An acidic surface with oily patches poses a two-sided problem for a binder. Covering hydrocarbon is usually favorable, but covering a charged or polar group strips away water that something must replace. The target here, the bacterial protein D-alanine--poly(phosphoribitol) ligase subunit 2, offers such a surface, with leucines and valines set among acidic and hydroxyl side chains.

Target sequence: MDLEREIRSFIEENFLYGESGGALEAEASLLESGVMDSTGVLELVTHLEAAYGIVVRDDELLPENLDSIRNLVEFVGRKRGLPAVEG

The binder is a nanobody, starting from this sequence: QVQLQESGGGLVQAGGSLRLSCAVSGSFFSIHILDWYRQAPGKQRELVASLLSAAWTNYADSVKGRFTITRDNAKNTVYLQMNSLKPEDTAVYYCHAIRRAGPGSPVLLHYWGQGTQVTVSS

Predicted structure:
Amino acid sequence: MDLEREIRSFIEENFLYGESGGALEAEASLLESGVMDSTGVLELVTHLEAAYGIVVRDDELLPENLDSIRNLVEFVGRKRGLPAVEG
Amino acid sequence: QVQLQESGGGLVQAGGSLRLSCAVSGSFFSIHILDWYRQAPGKQRELVASLLSAAWTNYADSVKGRFTITRDNAKNTVYLQMNSLKPEDTAVYYCHAIRRAGPGSPVLLHYWGQGTQVTVSS
Repeated sequence: MDLEREIRSFIEENFLYGESGGALEAEASLLESGVMDSTGVLELVTHLEAAYGIVVRDDELLPENLDSIRNLVEFVGRKRGLPAVEG
Repeated sequence: QVQLQESGGGLVQAGGSLRLSCAVSGSFFSIHILDWYRQAPGKQRELVASLLSAAWTNYADSVKGRFTITRDNAKNTVYLQMNSLKPEDTAVYYCHAIRRAGPGSPVLLHYWGQGTQVTVSS
């Protein structure tokens, strides 16, 4: 399963519960569209860290990283190429 | 323990301005996201503004261009500047904070203030 499909499924299952009438556009703002709220951003971050083995720093809480499916796919792709190294 | 206390509410004429304050005691610098919510009588509580990071704010459509959320680290305080107030802005306003329990933790900790009443007369 490709990364976009995985991220889309997580968002649809956890933030769009039961409301699947319209396809969520990959470039649509997740916050401005009301799909998720500020709590949802942190829940998404914890999911990304667990599912993909990445670490999201506080200075990476940015709309260009996290506020659309496209941005998430690109962000996770970049982070997986350089996974966090723990001592 | 983190505690939030709102102040600055009151009665104001339509078109006027108020600035709400949320004093944060405890571990202010460990707070990741700060929000303002409001609840009008008979309605569900709704998000007004979020400060997700220094470079990321979000606003409800109904308040965009009129309300501004800011954070003053020196005073451990979050502000909501409310301009061009309308009667439909009448509500109890709540400060809300979120942090992760620790680095890499999946556990989110939420803190709420007790609320401050804003009443906008026509």

All structures and outcomes here come from computation, not experiment. Numbering runs sequentially along each chain, with no antibody scheme, and CDR1 to CDR3 are the binder's recognition loops. Each variant is built on, and compared with, the current lead, initially the starting design.

## Asparagine at 98

Does the I98N variant weaken or strengthen association with the target?

Prediction: It does neither. The binder's I98, in CDR3, rests against target T39 and L42. Asparagine keeps the L42 contact and hydrogen bonds to T39, while binder R100 picks up target T46. These gains may offset the loss of hydrocarbon. The lead keeps isoleucine.

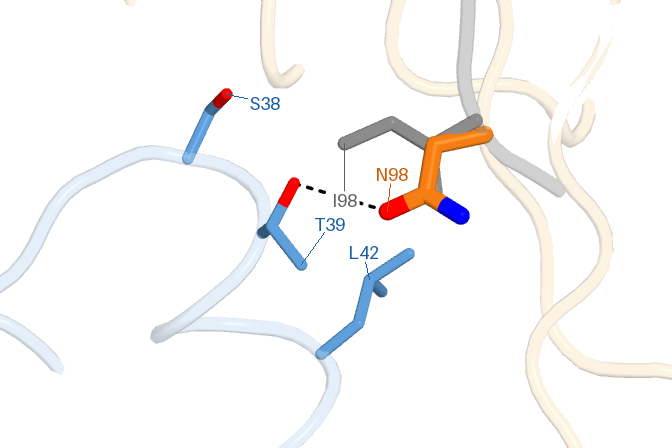
I98N beside target S38, T39 and L42, with the old side chain gray, the new one orange and target residues blue. Throughout, dashed lines are the polar contacts of just the one model drawn; the discussion ignores those that don't recur across predictions.

## Tyrosine at 98

Does the I98Y variant hold the target more tightly?

Prediction: Seemingly not; its grip loosens. Tyrosine still touches target T39 and L42, and adds hydrogen bonds to S38 and the backbone of S38 and T39. Despite further gains along CDR3, binder I33 loses target S38 and binder H110 loses T39. The ring may crowd its neighbors, and the edit is dropped.

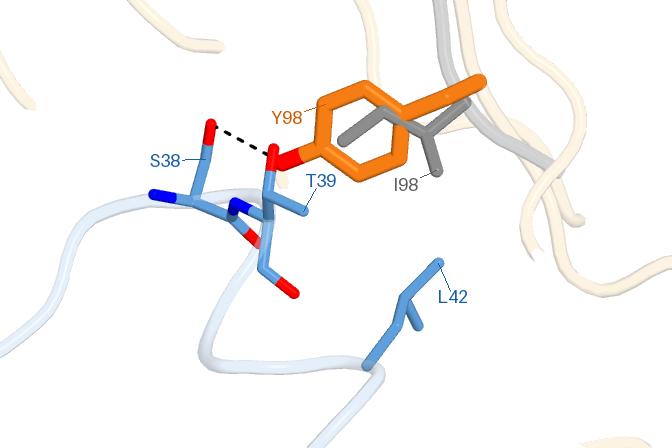
I98Y with target S38, T39 and L42.

## Methionine at 108

How does L108M alter the interaction with the target?

Prediction: It leaves it essentially unaltered. Leucine and methionine at this CDR3 position both lie against target L42 and E43, as suits two nonpolar side chains of similar size. Leucine stays.

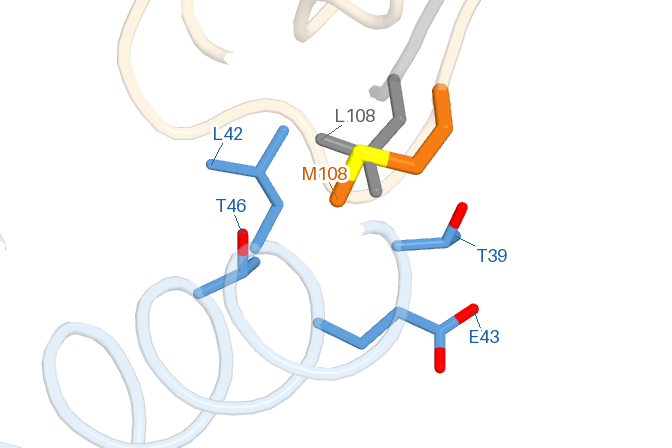
L108M with target T39, L42, E43 and T46.

## Tyrosine at 58

Does the N58Y variant weaken or strengthen the association?

Prediction: It strengthens it. The binder's N58, in CDR2, touches target L31, and tyrosine extends that contact to E32. A broad ring plausibly covers the leucine and the glutamate's hydrocarbon stem better than a small amide can. The gain comes even though binder D61 now sits near the like charge of target E32. N58Y joins the lead.

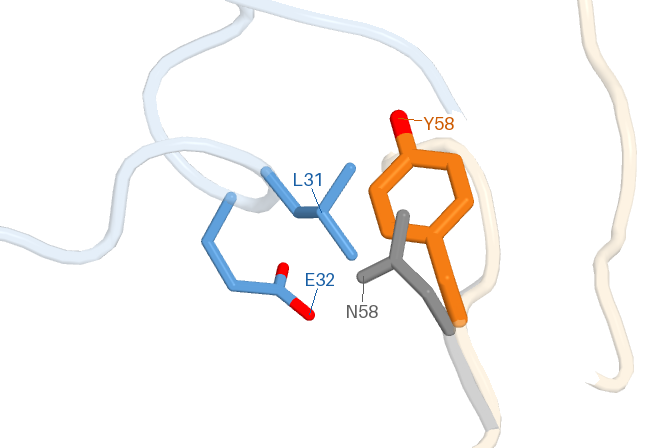
N58Y with target L31 and E32.

## Tyrosine at 98, alongside Y58

Does I98Y tighten the hold of this new lead?

Prediction: Seemingly not; its grip loosens sharply. Tyrosine touches target T39 and L42, as isoleucine does, but this time forms no hydrogen bonds, and binder L108 loses target L42. The ring appears to disturb local packing with nothing to compensate. Isoleucine stays.

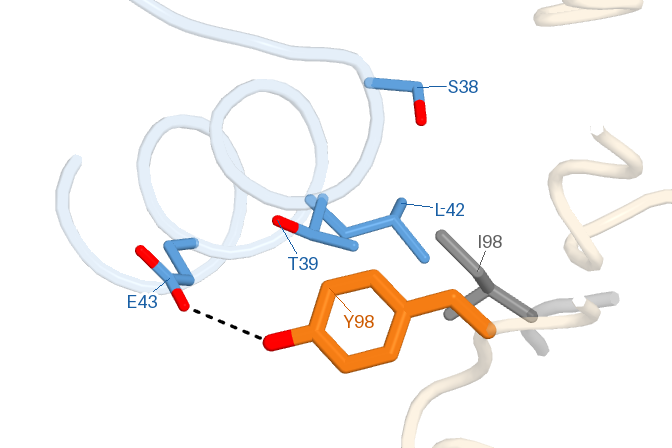
I98Y with target S38, T39, L42 and E43.

## Phenylalanine at 108

How does L108F alter the interaction?

Prediction: The interaction is diminished. Phenylalanine keeps leucine's contacts with target L42 and E43 and also reaches T46, so the contacts alone do not explain the decline. A rigid ring may fit this helix face less comfortably than leucine or methionine. The edit is discarded.

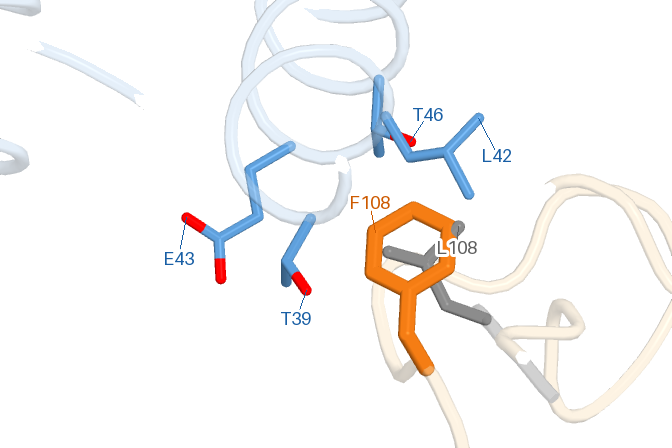
L108F with target T39, L42, E43 and T46.

## Isoleucine at 53

Does the S53I variant weaken or strengthen the association?

Prediction: It weakens it. The binder's S53, in CDR2, touches target L61 and hydrogen bonds to its backbone. Isoleucine has no hydroxyl for that bond and meets target D58 instead. Binder A54 gains target L62, but binder L52 loses target L31 and S38, suggesting that the loop shifts. Serine stays.

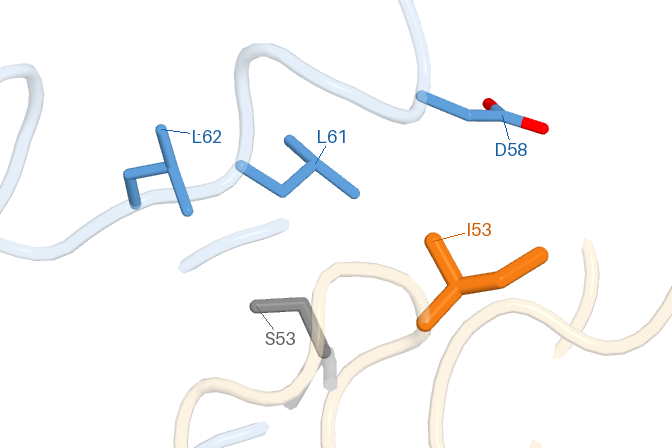
S53I with target D58, L61 and L62.

## Aspartate at 50

Does the S50D variant hold the target more tightly?

Prediction: Seemingly not; its grip loosens. The binder's S50, in CDR2, only grazes target S38. Aspartate hydrogen bonds to it, but binder D35 loses its own bond to that serine, and binder L52 loses target L31 and S38. Binder S53 gains a bond to the target's D58 backbone, which does not make up the difference. Two carboxylates may be competing for one hydroxyl. The lead is unchanged.

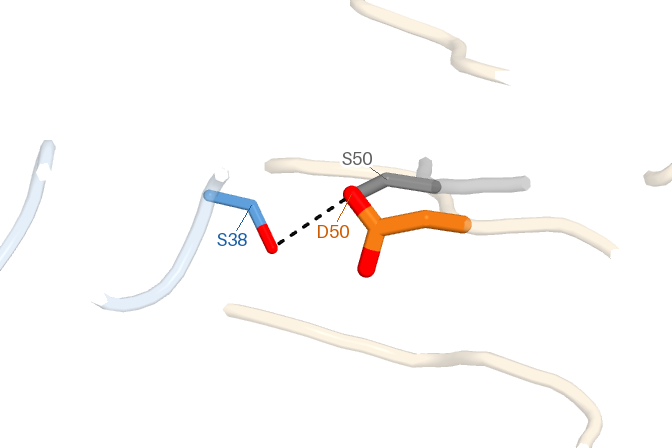
S50D with target S38.

## Asparagine at 53

How does S53N alter the interaction?

Prediction: The interaction is diminished. Asparagine preserves the hydrogen bond to the target's L61 backbone but gives up serine's close fit against that residue. Keeping the bond is apparently not enough, and serine remains.

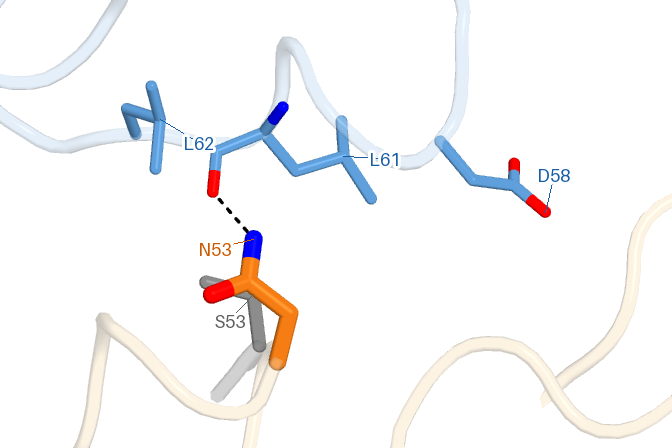
S53N with target D58, L61 and L62.

## Tyrosine at 104

Does the G104Y variant weaken or strengthen the association?

Prediction: It does neither. The binder's G104, in CDR3, has no lasting contact with the target, whereas tyrosine reaches target V55. That contact may be too peripheral to matter, and the lead keeps glycine.

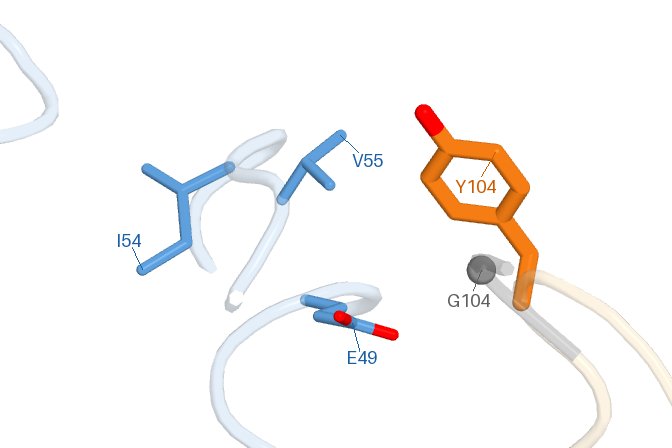
G104Y with target E49, I54 and V55.

## Phenylalanine at 56

Does the W56F variant hold the target more tightly?

Prediction: Seemingly not; its grip loosens. The binder's W56, in CDR2, nestles among target L31, V41, L61, L62, P63, L66 and D67. Phenylalanine keeps these neighbors except V41. The smaller ring probably leaves part of this largely hydrophobic pocket unfilled, and tryptophan stays.

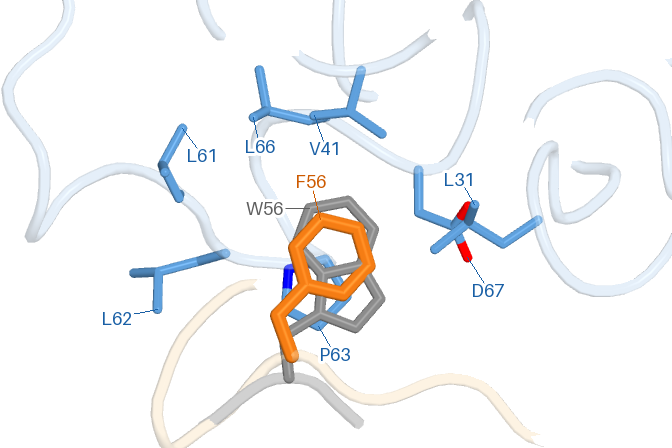
W56F with target L31, V41, L61, L62, P63, L66 and D67.

## Threonine at 53

How does S53T alter the interaction?

Prediction: The interaction is diminished. Threonine reproduces both serine's contact with target L61 and its hydrogen bond to the backbone, so the contacts offer no explanation. Since isoleucine and asparagine also fare worse, the position may have little room beyond a serine. The edit is dropped.

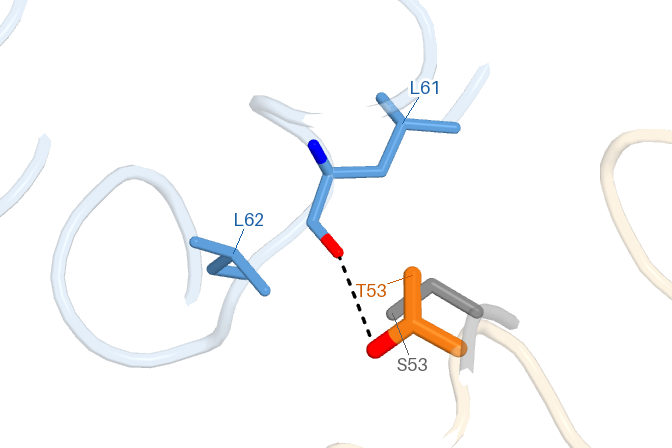
S53T with target L61 and L62.

## Arginine at 31

Does the I31R variant weaken or strengthen the association?

Prediction: It strengthens it. The binder's I31, in CDR1, makes no consistent contact. Arginine reaches target D58, lying against it and forming a salt bridge, a natural use of a long, positive side chain on an acidic surface. Elsewhere, binder R100 gains target V45 and binder I33 loses target S38. I31R is carried forward with N58Y.

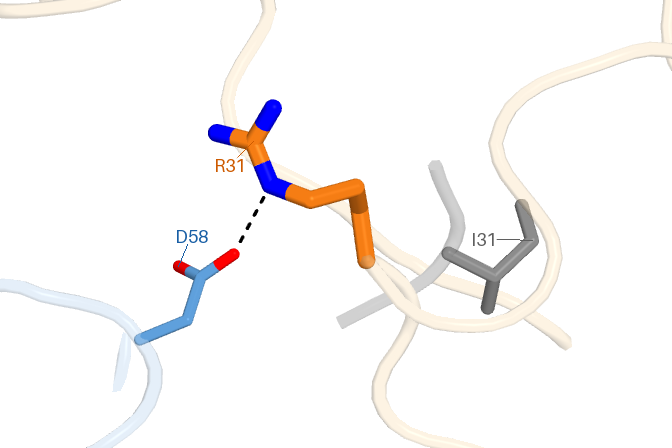
I31R with target D58.

## Arginine at 53, leucine at 98

Does the S53R/I98L variant hold the target more tightly?

Prediction: Seemingly not; its grip loosens. Arginine touches target D58 and L61 but lacks serine's hydrogen bond, while leucine meets target T39 and L42 just as isoleucine does. The binder's G104 backbone gains a bond to target E49, but binder R31, L52 and Y58 lose close contact with target D58, L31 and E32, respectively. Earlier variants make S53R the likelier cause, though the edits are not separated here. Neither is kept.

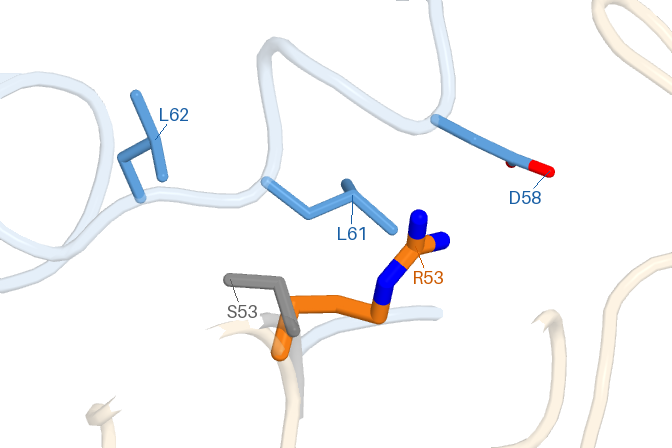
S53R with target D58, L61 and L62.

## Phenylalanine at 33, glutamine at 110

How does I33F/H110Q alter the interaction?

Prediction: The interaction is enhanced. In the current lead, CDR1's I33 touches only target L42, whereas phenylalanine spans S38, V41, L42 and L61. In CDR3, glutamine gives up histidine's contact with target T39.

Binder P103 also meets target R57, the binder's G104 backbone bonds to target E49, and binder D61 no longer sits close to target E32. Binder R31 and S53 lose some packing against target D58 and L61, respectively. Fuller coverage of the hydrophobic patch is an appealing explanation, but neither edit is tested alone. Both join the lead.

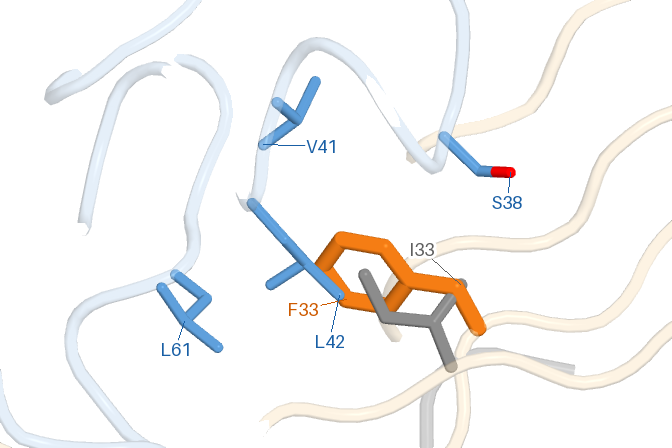
I33F with target S38, V41, L42 and L61.

## Threonine at 108

Does the L108T variant weaken or strengthen the association?

Prediction: It does neither. The binder's L108 now touches only target L42, and threonine does the same, while binder W56 gains a hydrogen bond to target D67. A smaller side chain seems sufficient here, but brings no advantage, so leucine stays.

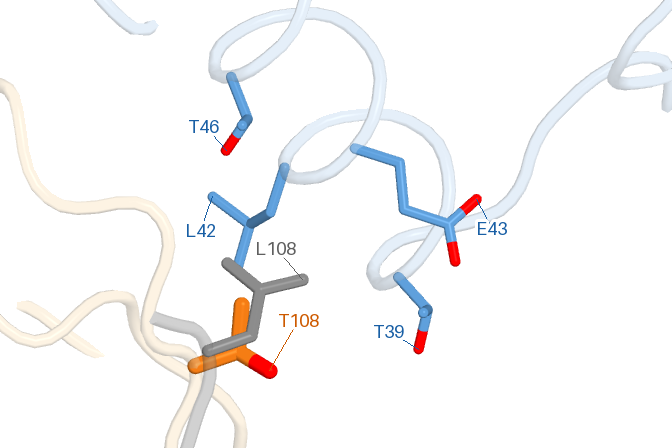
L108T with target T39, L42, E43 and T46.

## Lysine at 105

Does the S105K variant hold the target more tightly?

Prediction: Seemingly not; its grip stays similar. The binder's S105, in CDR3, brushes target T46 and E49. Lysine only skims E49 and forms no salt bridge, suggesting that a positive charge needs a well-placed partner to help. Serine stays.

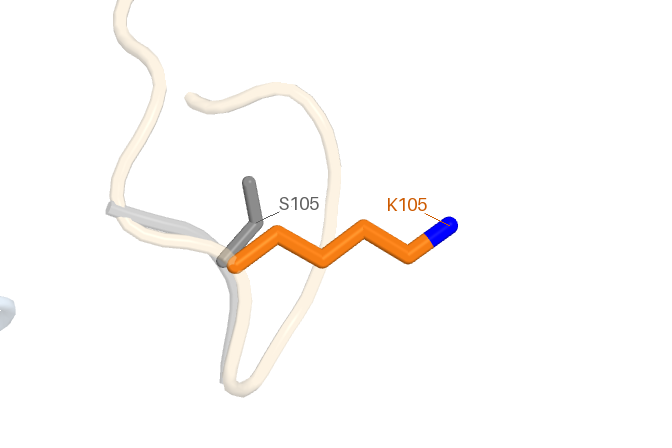
S105K, with no target residue close enough to be drawn.

## What the target wants

The best design overall carries I31R/I33F/N58Y/H110Q. Its interface is modelled with confidence, and it is predicted to bind far better than the starting design.

Final sequence: QVQLQESGGGLVQAGGSLRLSCAVSGSFFSRHFLDWYRQAPGKQRELVASLLSAAWTYYADSVKGRFTITRDNAKNTVYLQMNSLKPEDTAVYYCHAIRRAGPGSPVLLQYWGQGTQVTVSS

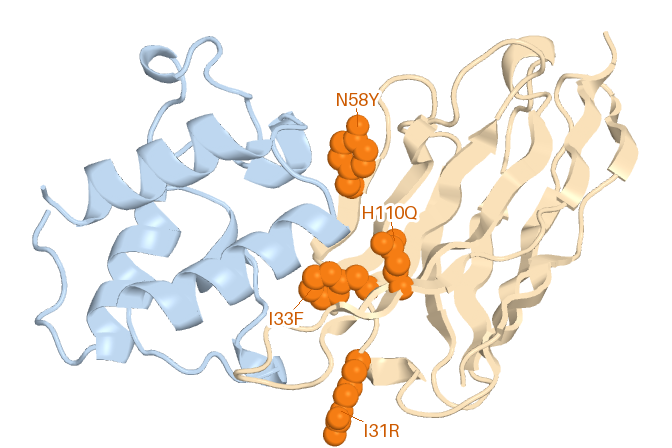
The final complex, with the target pale blue, the binder pale orange and side chains that differ from the start shown as orange spheres.

The predictions favor aromatic and aliphatic cover over the target's hydrophobic center. Binder W56 fills the pocket around target L31, V41 and L61, and binder L52 and Y58 add cover on L31. Binder F33, which arrives together with Q110, spans target V41, L42 and L61. Binder I98 and L108 also lie against L42, with asparagine tolerated at 98, and methionine or threonine at 108.

Around that center, the models favor positive charges that reach an acid. Binder R31 pairs with target D58, and the framework's K64 with target E32. Binder R100 pairs with target E49 and D58 and bonds to the target's V56 backbone. Binder D35 supplies a hydrogen bond to target S38. Serine remains the preferred residue at binder position 53, although its bond to target L61 is not among the final model's contacts.

The predictions argue against tyrosine at binder position 98, phenylalanine at 108, a smaller ring at 56, a larger side chain at 53 and an aspartate at 50. Several of these add contacts of their own and still fare worse, so an edit is best judged together with what happens to its neighbors.